# Side-chain edits in a minibinder against a DIP1984 family protein

A tryptophan near the end of the target chain is the most distinctive residue of this site. The target is a DIP1984 family protein from the Terrabacteria group, and that broad ring lies on a mostly helical surface among small, aliphatic and polar side chains. None of these binders was made or assayed, so structures and outcomes alike are computed.

Target sequence: MKLAEALAVRSDAQKRLEQLKARAIGCARYQEGEPPTEDPAELHREALAVIDEIERLVRRINRTNAATELEPGLTITDAIARRDALSAKHRLAGGLADAAAGRSSDEYGWGRQLRSELRYVTDLPVSELRRDADRLAQQYRELDIRLQEANWATELLE

Starting binder: SDPALSDDEKRAIIKEETAPMGFSDKVLENILEFIKKFFGPKLSADETRAALKELMDALNQNNV

Structure prediction before any mutation:
Amino acid sequence: MKLAEALAVRSDAQKRLEQLKARAIGCARYQEGEPPTEDPAELHREALAVIDEIERLVRRINRTNAATELEPGLTITDAIARRDALSAKHRLAGGLADAAAGRSSDEYGWGRQLRSELRYVTDLPVSELRRDADRLAQQYRELDIRLQEANWATELLE
Amino acid sequence: SDPALSDDEKRAIIKEETAPMGFSDKVLENILEFIKKFFGPKLSADETRAALKELMDALNQNNV
């Protein structure tokens, strides 16, 4: 089984679990004389079996991510952390650039400035922040492509 | 339902829809084999696209 296949099977198992849980809860009690068409005890046992399947998959996925290197010194686990850091840095640079631009100075004329008409100013390098955000977005995409290729090339460990 | 596509037709759809990723032919075959196993071998064009979208959405959740 490929790592990508295991991720898909886990996603499907999570959806099946939510459906089984909802069906079991929906028939956990009923009005006298109107018994449900399903057995909540049976749905509960089926849901427990799906939970066990998810645990086994998650344990194998975690072991595979920790043992597989995209390059020397960079495991799939490490690469996921780097991708998440790139995403966070991108949001931060973009957010700061937006805040600084939304607080751009309003010129009231330096010789006539009143205290109640004080403008907003920024010391942040907005253009540099925009370039940094673009660079971080490109690095994120490049790493994500490598991760997706690894998902399809990597055999799931026992 | 609609007639099943051939493997070559399914492969062409997968290649077209994943073109931005630049997957190798080996990866495209792995995707095709999994779609046939997991979603069934008798998929129409629309069903193949839907199966692929669901698969790619699941893969975007690779976190522990």

In the starting model, the tryptophan, target Trp152, was surrounded by binder Val27, Ile31 and Phe34 from helix 2, and Leu55 and Leu59 from helix 3. Binder Asn30 hydrogen-bonded to its backbone. Each round edited the current lead, meaning the best binder up to that point.

## Round 1: F34A

When F34A was introduced, the predicted complex was about as tight as before. Binder Phe34 had rested against target Glu5, Ala8 and Trp152, and alanine kept all but Ala8. Nearby, binder Phe38 shifted from target Asp12 to Glu5. The ring at 34 appeared dispensable, but the starting design remained the current lead.

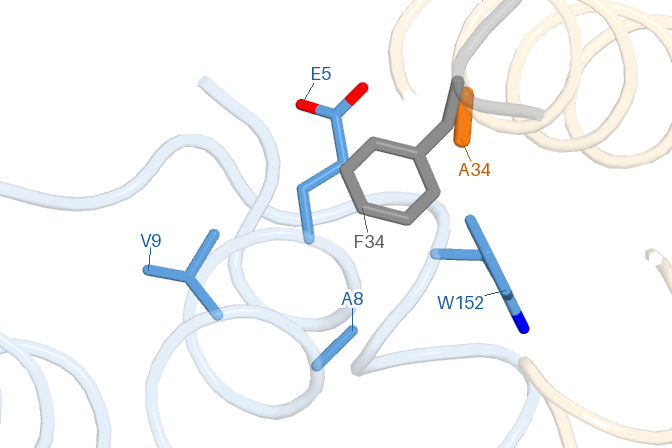
F34A beside target Glu5, Ala8, Val9 and Trp152, with the old side chain in gray, the new one in orange and target residues in blue. Only one of the repeated predictions is pictured each time, with dashes for its possible hydrogen bonds; the text counts only contacts that most of the models share.

## Round 2: L59A

L59A seemed to enhance predicted affinity, and it was carried forward. Binder Leu59 had pressed against target Ala4, Leu7 and Trp152, whereas alanine only grazed Leu7, Gln148 and Asn151. Binder Met56, meanwhile, reached target Gln148. My reading is that the smaller side chain let helix 3 settle more comfortably, despite making less contact itself.

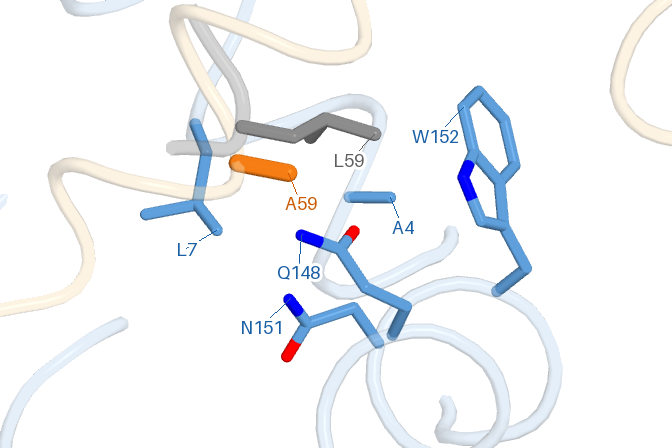
L59A among target Ala4, Leu7, Gln148, Asn151 and Trp152.

## Round 3: V27W

For V27W, the model expected binding to fall, so valine stayed. The new ring on helix 2 kept valine's contact with target Trp152 and added Ala153. However, binder Asn30 traded its hydrogen bond to the Trp152 backbone for simple packing, and binder Met21 left target Gln148. The extra bulk may have disturbed its neighbors.

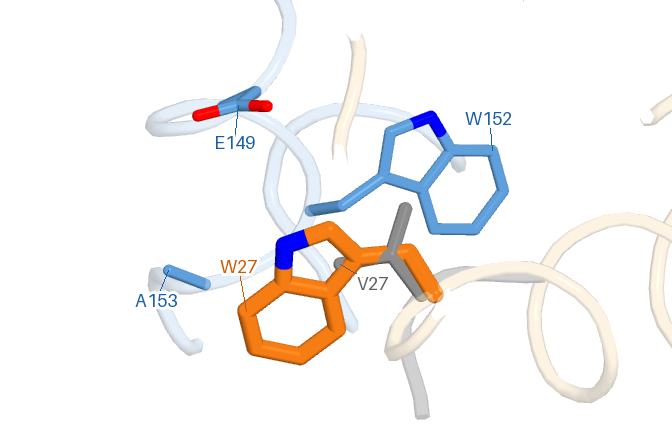
V27W beside target Glu149, Trp152 and Ala153.

## Round 4: F34R

Owing to F34R, the modelled complex weakened sharply, and the edit was dropped. The binder could no longer be placed reliably on the target, leaving no new contacts to interpret. Target Glu5 might look like a partner for arginine, but burying a long, charged side chain beside Ala8 and Trp152 was probably costly.

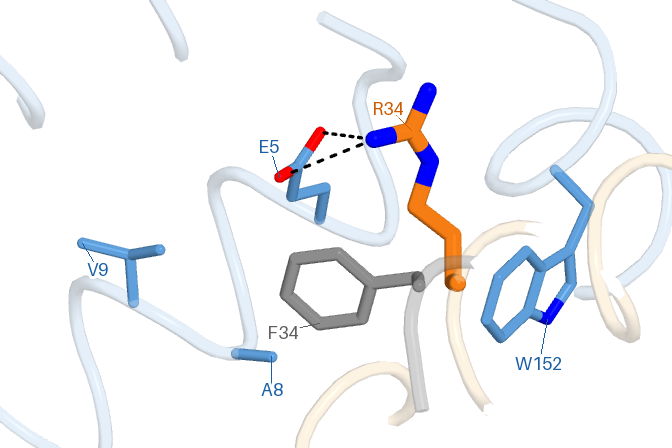
F34R with target Glu5, Ala8, Val9 and Trp152.

## Round 5: L55M

I'd call L55M a loser for predicted binding, and it was not kept. Like leucine, methionine on helix 3 lay against target Trp152. Binder Ala58 gained contact with target Ala8, while binder Met21 and Met56 both lost Gln148. Branched leucine may fill this space better than the more flexible methionine.

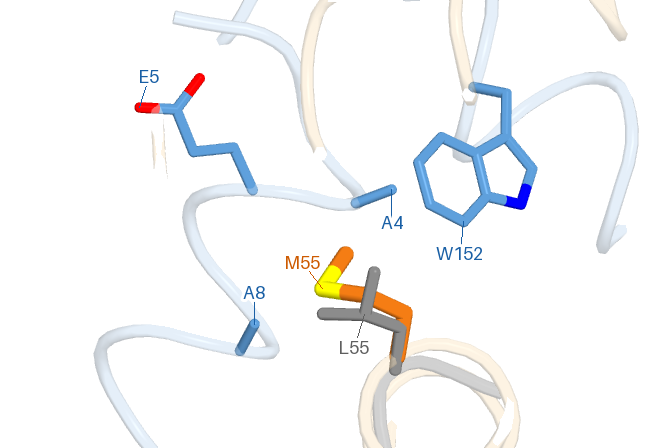
L55M near target Ala4, Glu5, Ala8 and Trp152.

## Round 6: L55H and A58Q

When L55H and A58Q were introduced together, the computed complex was weaker, and neither was retained. Histidine reached beyond target Trp152 to Ala4 and Ala8. Where binder Ala58 had only brushed the surface, glutamine met target Ala8 and hydrogen-bonded to Ser11.

Elsewhere, binder Lys37 formed a salt bridge with target Glu5, but binder Glu54 approached the like-charged target Asp12. That repulsion, or the burial of polar groups, could have outweighed the gains. The two edits' effects cannot be separated.

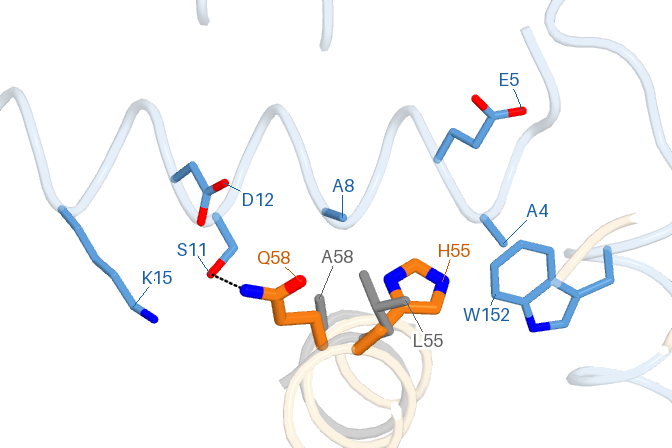
L55H and A58Q with target Ala4, Glu5, Ala8, Ser11, Asp12, Lys15 and Trp152.

## Round 7: F34Y

F34Y appeared to diminish predicted affinity, leaving the current lead unchanged. Tyrosine preserved phenylalanine's contacts with target Glu5 and Ala8 but lost Trp152. Its hydroxyl adds length and polarity, and as with arginine, I suspect this spot accommodated those poorly.

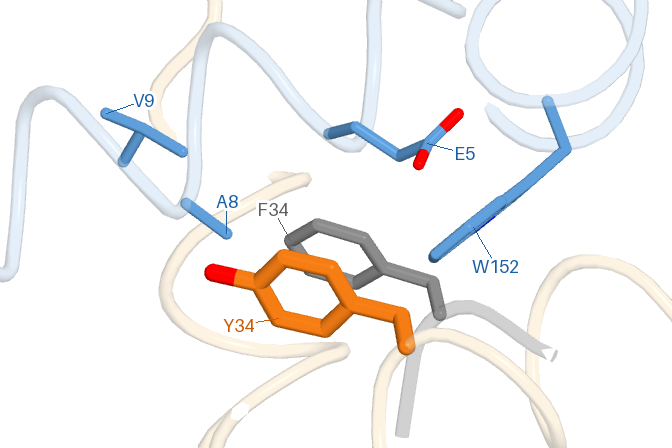
F34Y beside target Glu5, Ala8, Val9 and Trp152.

## Round 8: Q61N

For Q61N, the model expected binding to hold, and glutamine was left in place. Both residues, in the binder's terminal loop, hydrogen-bonded to target Arg10 through their backbone. That likely explains why shortening the side chain mattered so little.

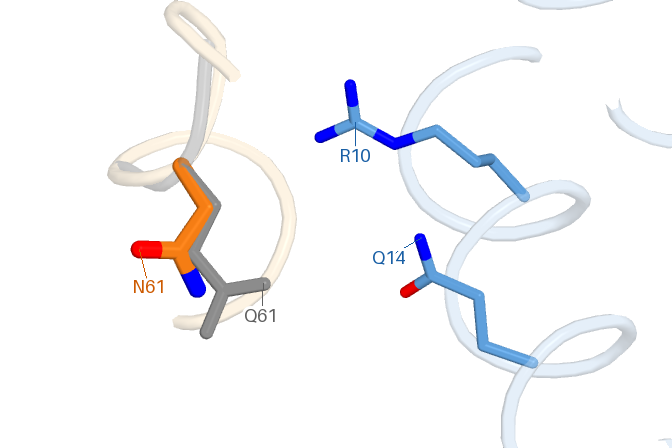
Q61N near target Arg10 and Gln14.

## Round 9: F23V

With F23V, the predicted complex weakened, so phenylalanine stayed. From the loop between helices 1 and 2, binder Phe23 had lain across target Gln148 and Glu149. Valine made no lasting contact, and binder Asn30 lost its bond to the Trp152 backbone. Polar side chains have carbon stems that a ring can cover, and valine was probably too short to reach them.

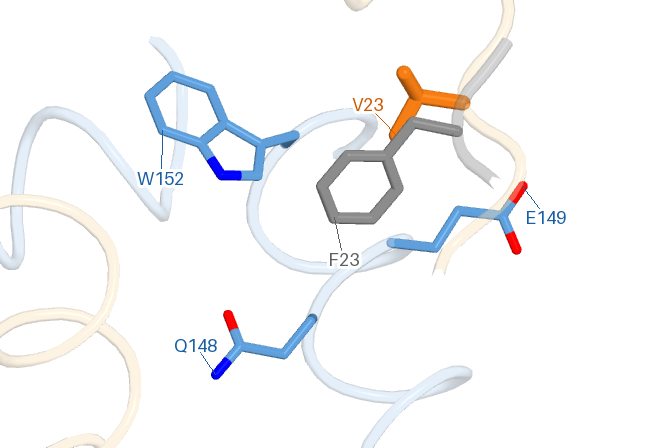
F23V with target Gln148, Glu149 and Trp152.

## Round 10: M21N

I'd call M21N neutral for predicted binding, and it was not adopted. Binder Met21, on helix 1, had leaned on target Ile145 and Gln148, which asparagine merely skimmed. Either that packing contributed little, or a new contact between binder Ala58 and target Ala8 compensated.

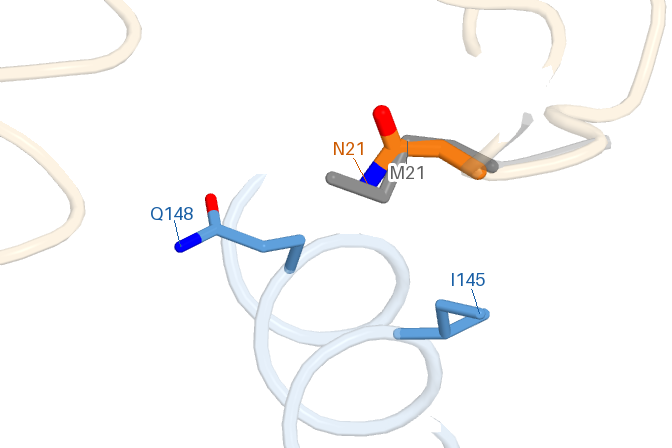
M21N beside target Ile145 and Gln148.

## Round 11: F34A

When F34A was introduced into the current lead, the predicted complex was far tighter, and the edit was carried forward. As in round 1, alanine kept target Glu5 and Trp152 but gave up Ala8, and binder Phe38 moved from Asp12 to Glu5. This time binder Met56 also switched from target Gln148 to Trp152. The gain came despite binder Glu54 nearing target Asp12.

The only sequence difference from round 1 was L59A. I infer that trimming both positions let helices 2 and 3 close around the tryptophan. An edit that is neutral in one background can matter greatly in another.

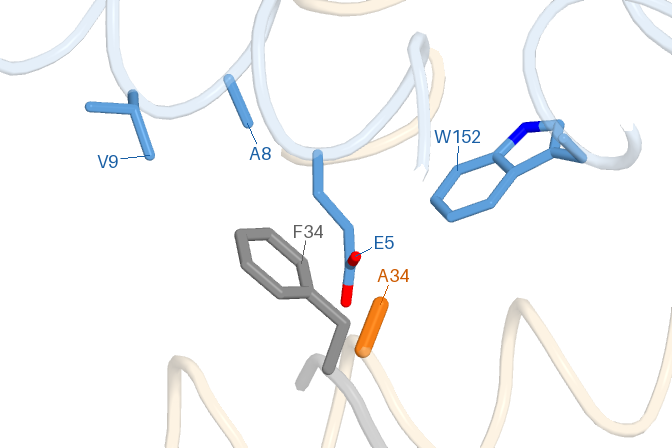
F34A with target Glu5, Ala8, Val9 and Trp152.

## Round 12: L55F

L55F seemed to lower computed affinity and was set aside. Phenylalanine retained target Trp152 and added Ala8, but binder Met56 came off Trp152. Binder Ala59 also lost its contact with target Ala4 and its backbone hydrogen bond to Asn151. The ring may have propped helix 3 away, again suggesting that leucine's shape suited position 55.

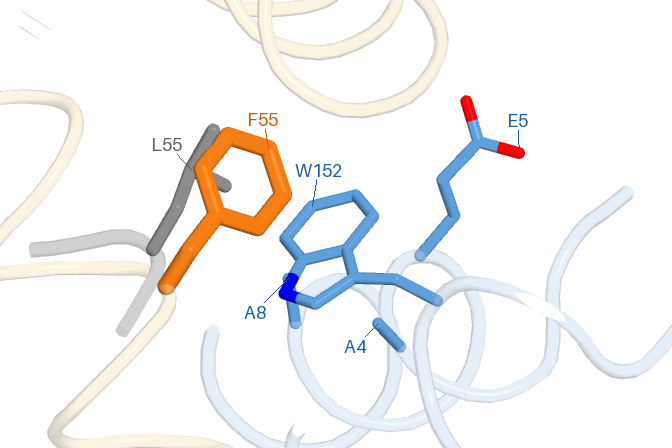
L55F near target Ala4, Glu5, Ala8 and Trp152.

## Round 13: T18L and N63S

For T18L with N63S, the model expected binding to rise, and both joined the current lead. Position 18, on helix 1, had no persistent target contact before or after. In the terminal loop, binder Asn63 had lightly touched target Arg10 and Ile80, while serine grazed only Arg10.

The backbone of binder Ser24 gained a hydrogen bond to target Glu149, and that of Ala59 lost one to Asn151. These contacts do not clearly explain the improvement, and neither edit can be credited alone.

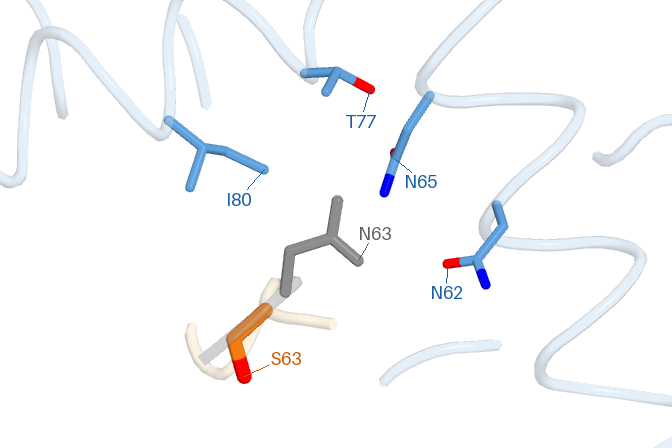
N63S with the target's Asn62, Asn65, Thr77 and Ile80.

## Round 14: F38I

Owing to F38I, the modelled complex weakened greatly, so phenylalanine was retained. Binder Phe38, on helix 2, had covered target Glu5 and Val9, whereas isoleucine scarcely reached Ala8. Binder Asn60 gained a hydrogen bond to target Gln148, but Ser24 lost its bond to Glu149. A shorter, beta-branched side chain apparently could not replace the ring's reach and flat face.

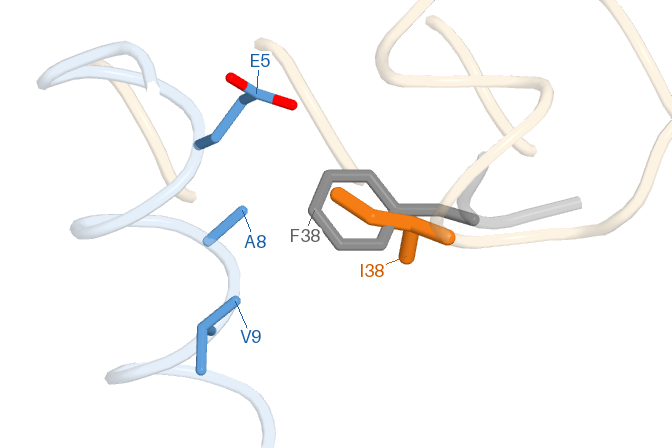
F38I beside target Glu5, Ala8 and Val9.

## Round 15: S63D

I'd rate S63D neutral for predicted binding, and serine stayed. Aspartate turned a glancing contact with target Arg10 into a salt bridge. Near a presumably mobile, exposed chain end, such a pair may barely repay the cost of shedding water and becoming ordered.

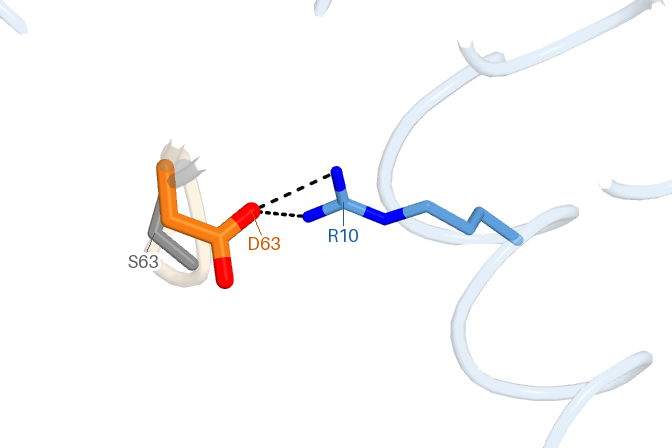
S63D beside target Arg10.

## Round 16: I31W

When I31W was introduced, the predicted complex was much weaker, and the edit was discarded. This helix 2 position still contacted target Trp152, but binder Met56 lost that ring, Asn60 left target Gln148, and Ser24 lost its bond to target Glu149. As at position 27, a bulky replacement probably crowded the surrounding fit.

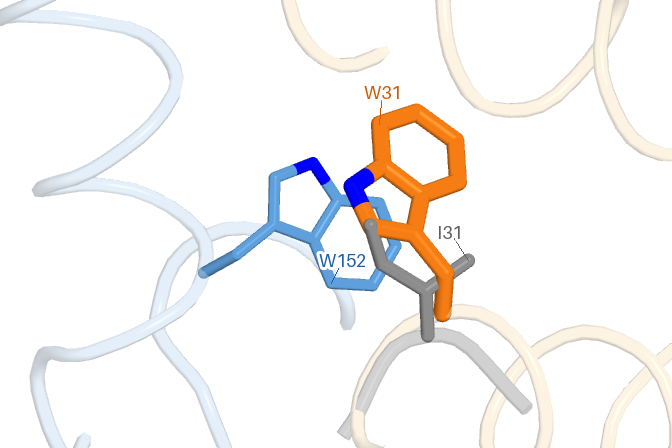
I31W against target Trp152.

## The resulting design

The best design overall came from round 13 and carried T18L, F34A, L59A and N63S. Its predicted binding was far better than the starting binder's, and its interface was modelled with confidence.

Final binder: SDPALSDDEKRAIIKEELAPMGFSDKVLENILEAIKKFFGPKLSADETRAALKELMDAANQNSV

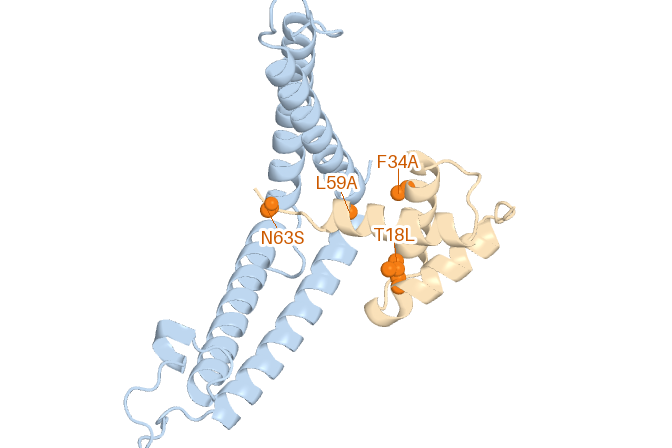
The whole final complex, with the target in pale blue, the binder in pale orange and side chains that differ from the start as orange spheres.

## What this target wants from a binder

The predictions favor a compact hydrophobic cradle for target Trp152, built from binder Val27, Ile31, Leu55 and Met56, with alanine at both 34 and 59. On its flanks they favor aromatic reach: binder Phe23 over target Gln148 and Glu149, and Phe38 over target Glu5 and Val9.

Hydrogen bonds completed the modelled interface. Binder Asn30 bonded to the Trp152 backbone and binder Asn62 to target Asn65 and Asn151, though neither was varied. The backbones of binder Ser24 and Gln61 engaged target Glu149 and Arg10, respectively. Binder positions 21, 61 and 63 tolerated the substitutions tried.

The predictions argue against tryptophan at 27 or 31, arginine or tyrosine at 34, methionine or phenylalanine at 55, and short branched replacements for either flanking phenylalanine. They favor modest side chains close to the target's tryptophan, with larger rings kept for the surfaces on either side.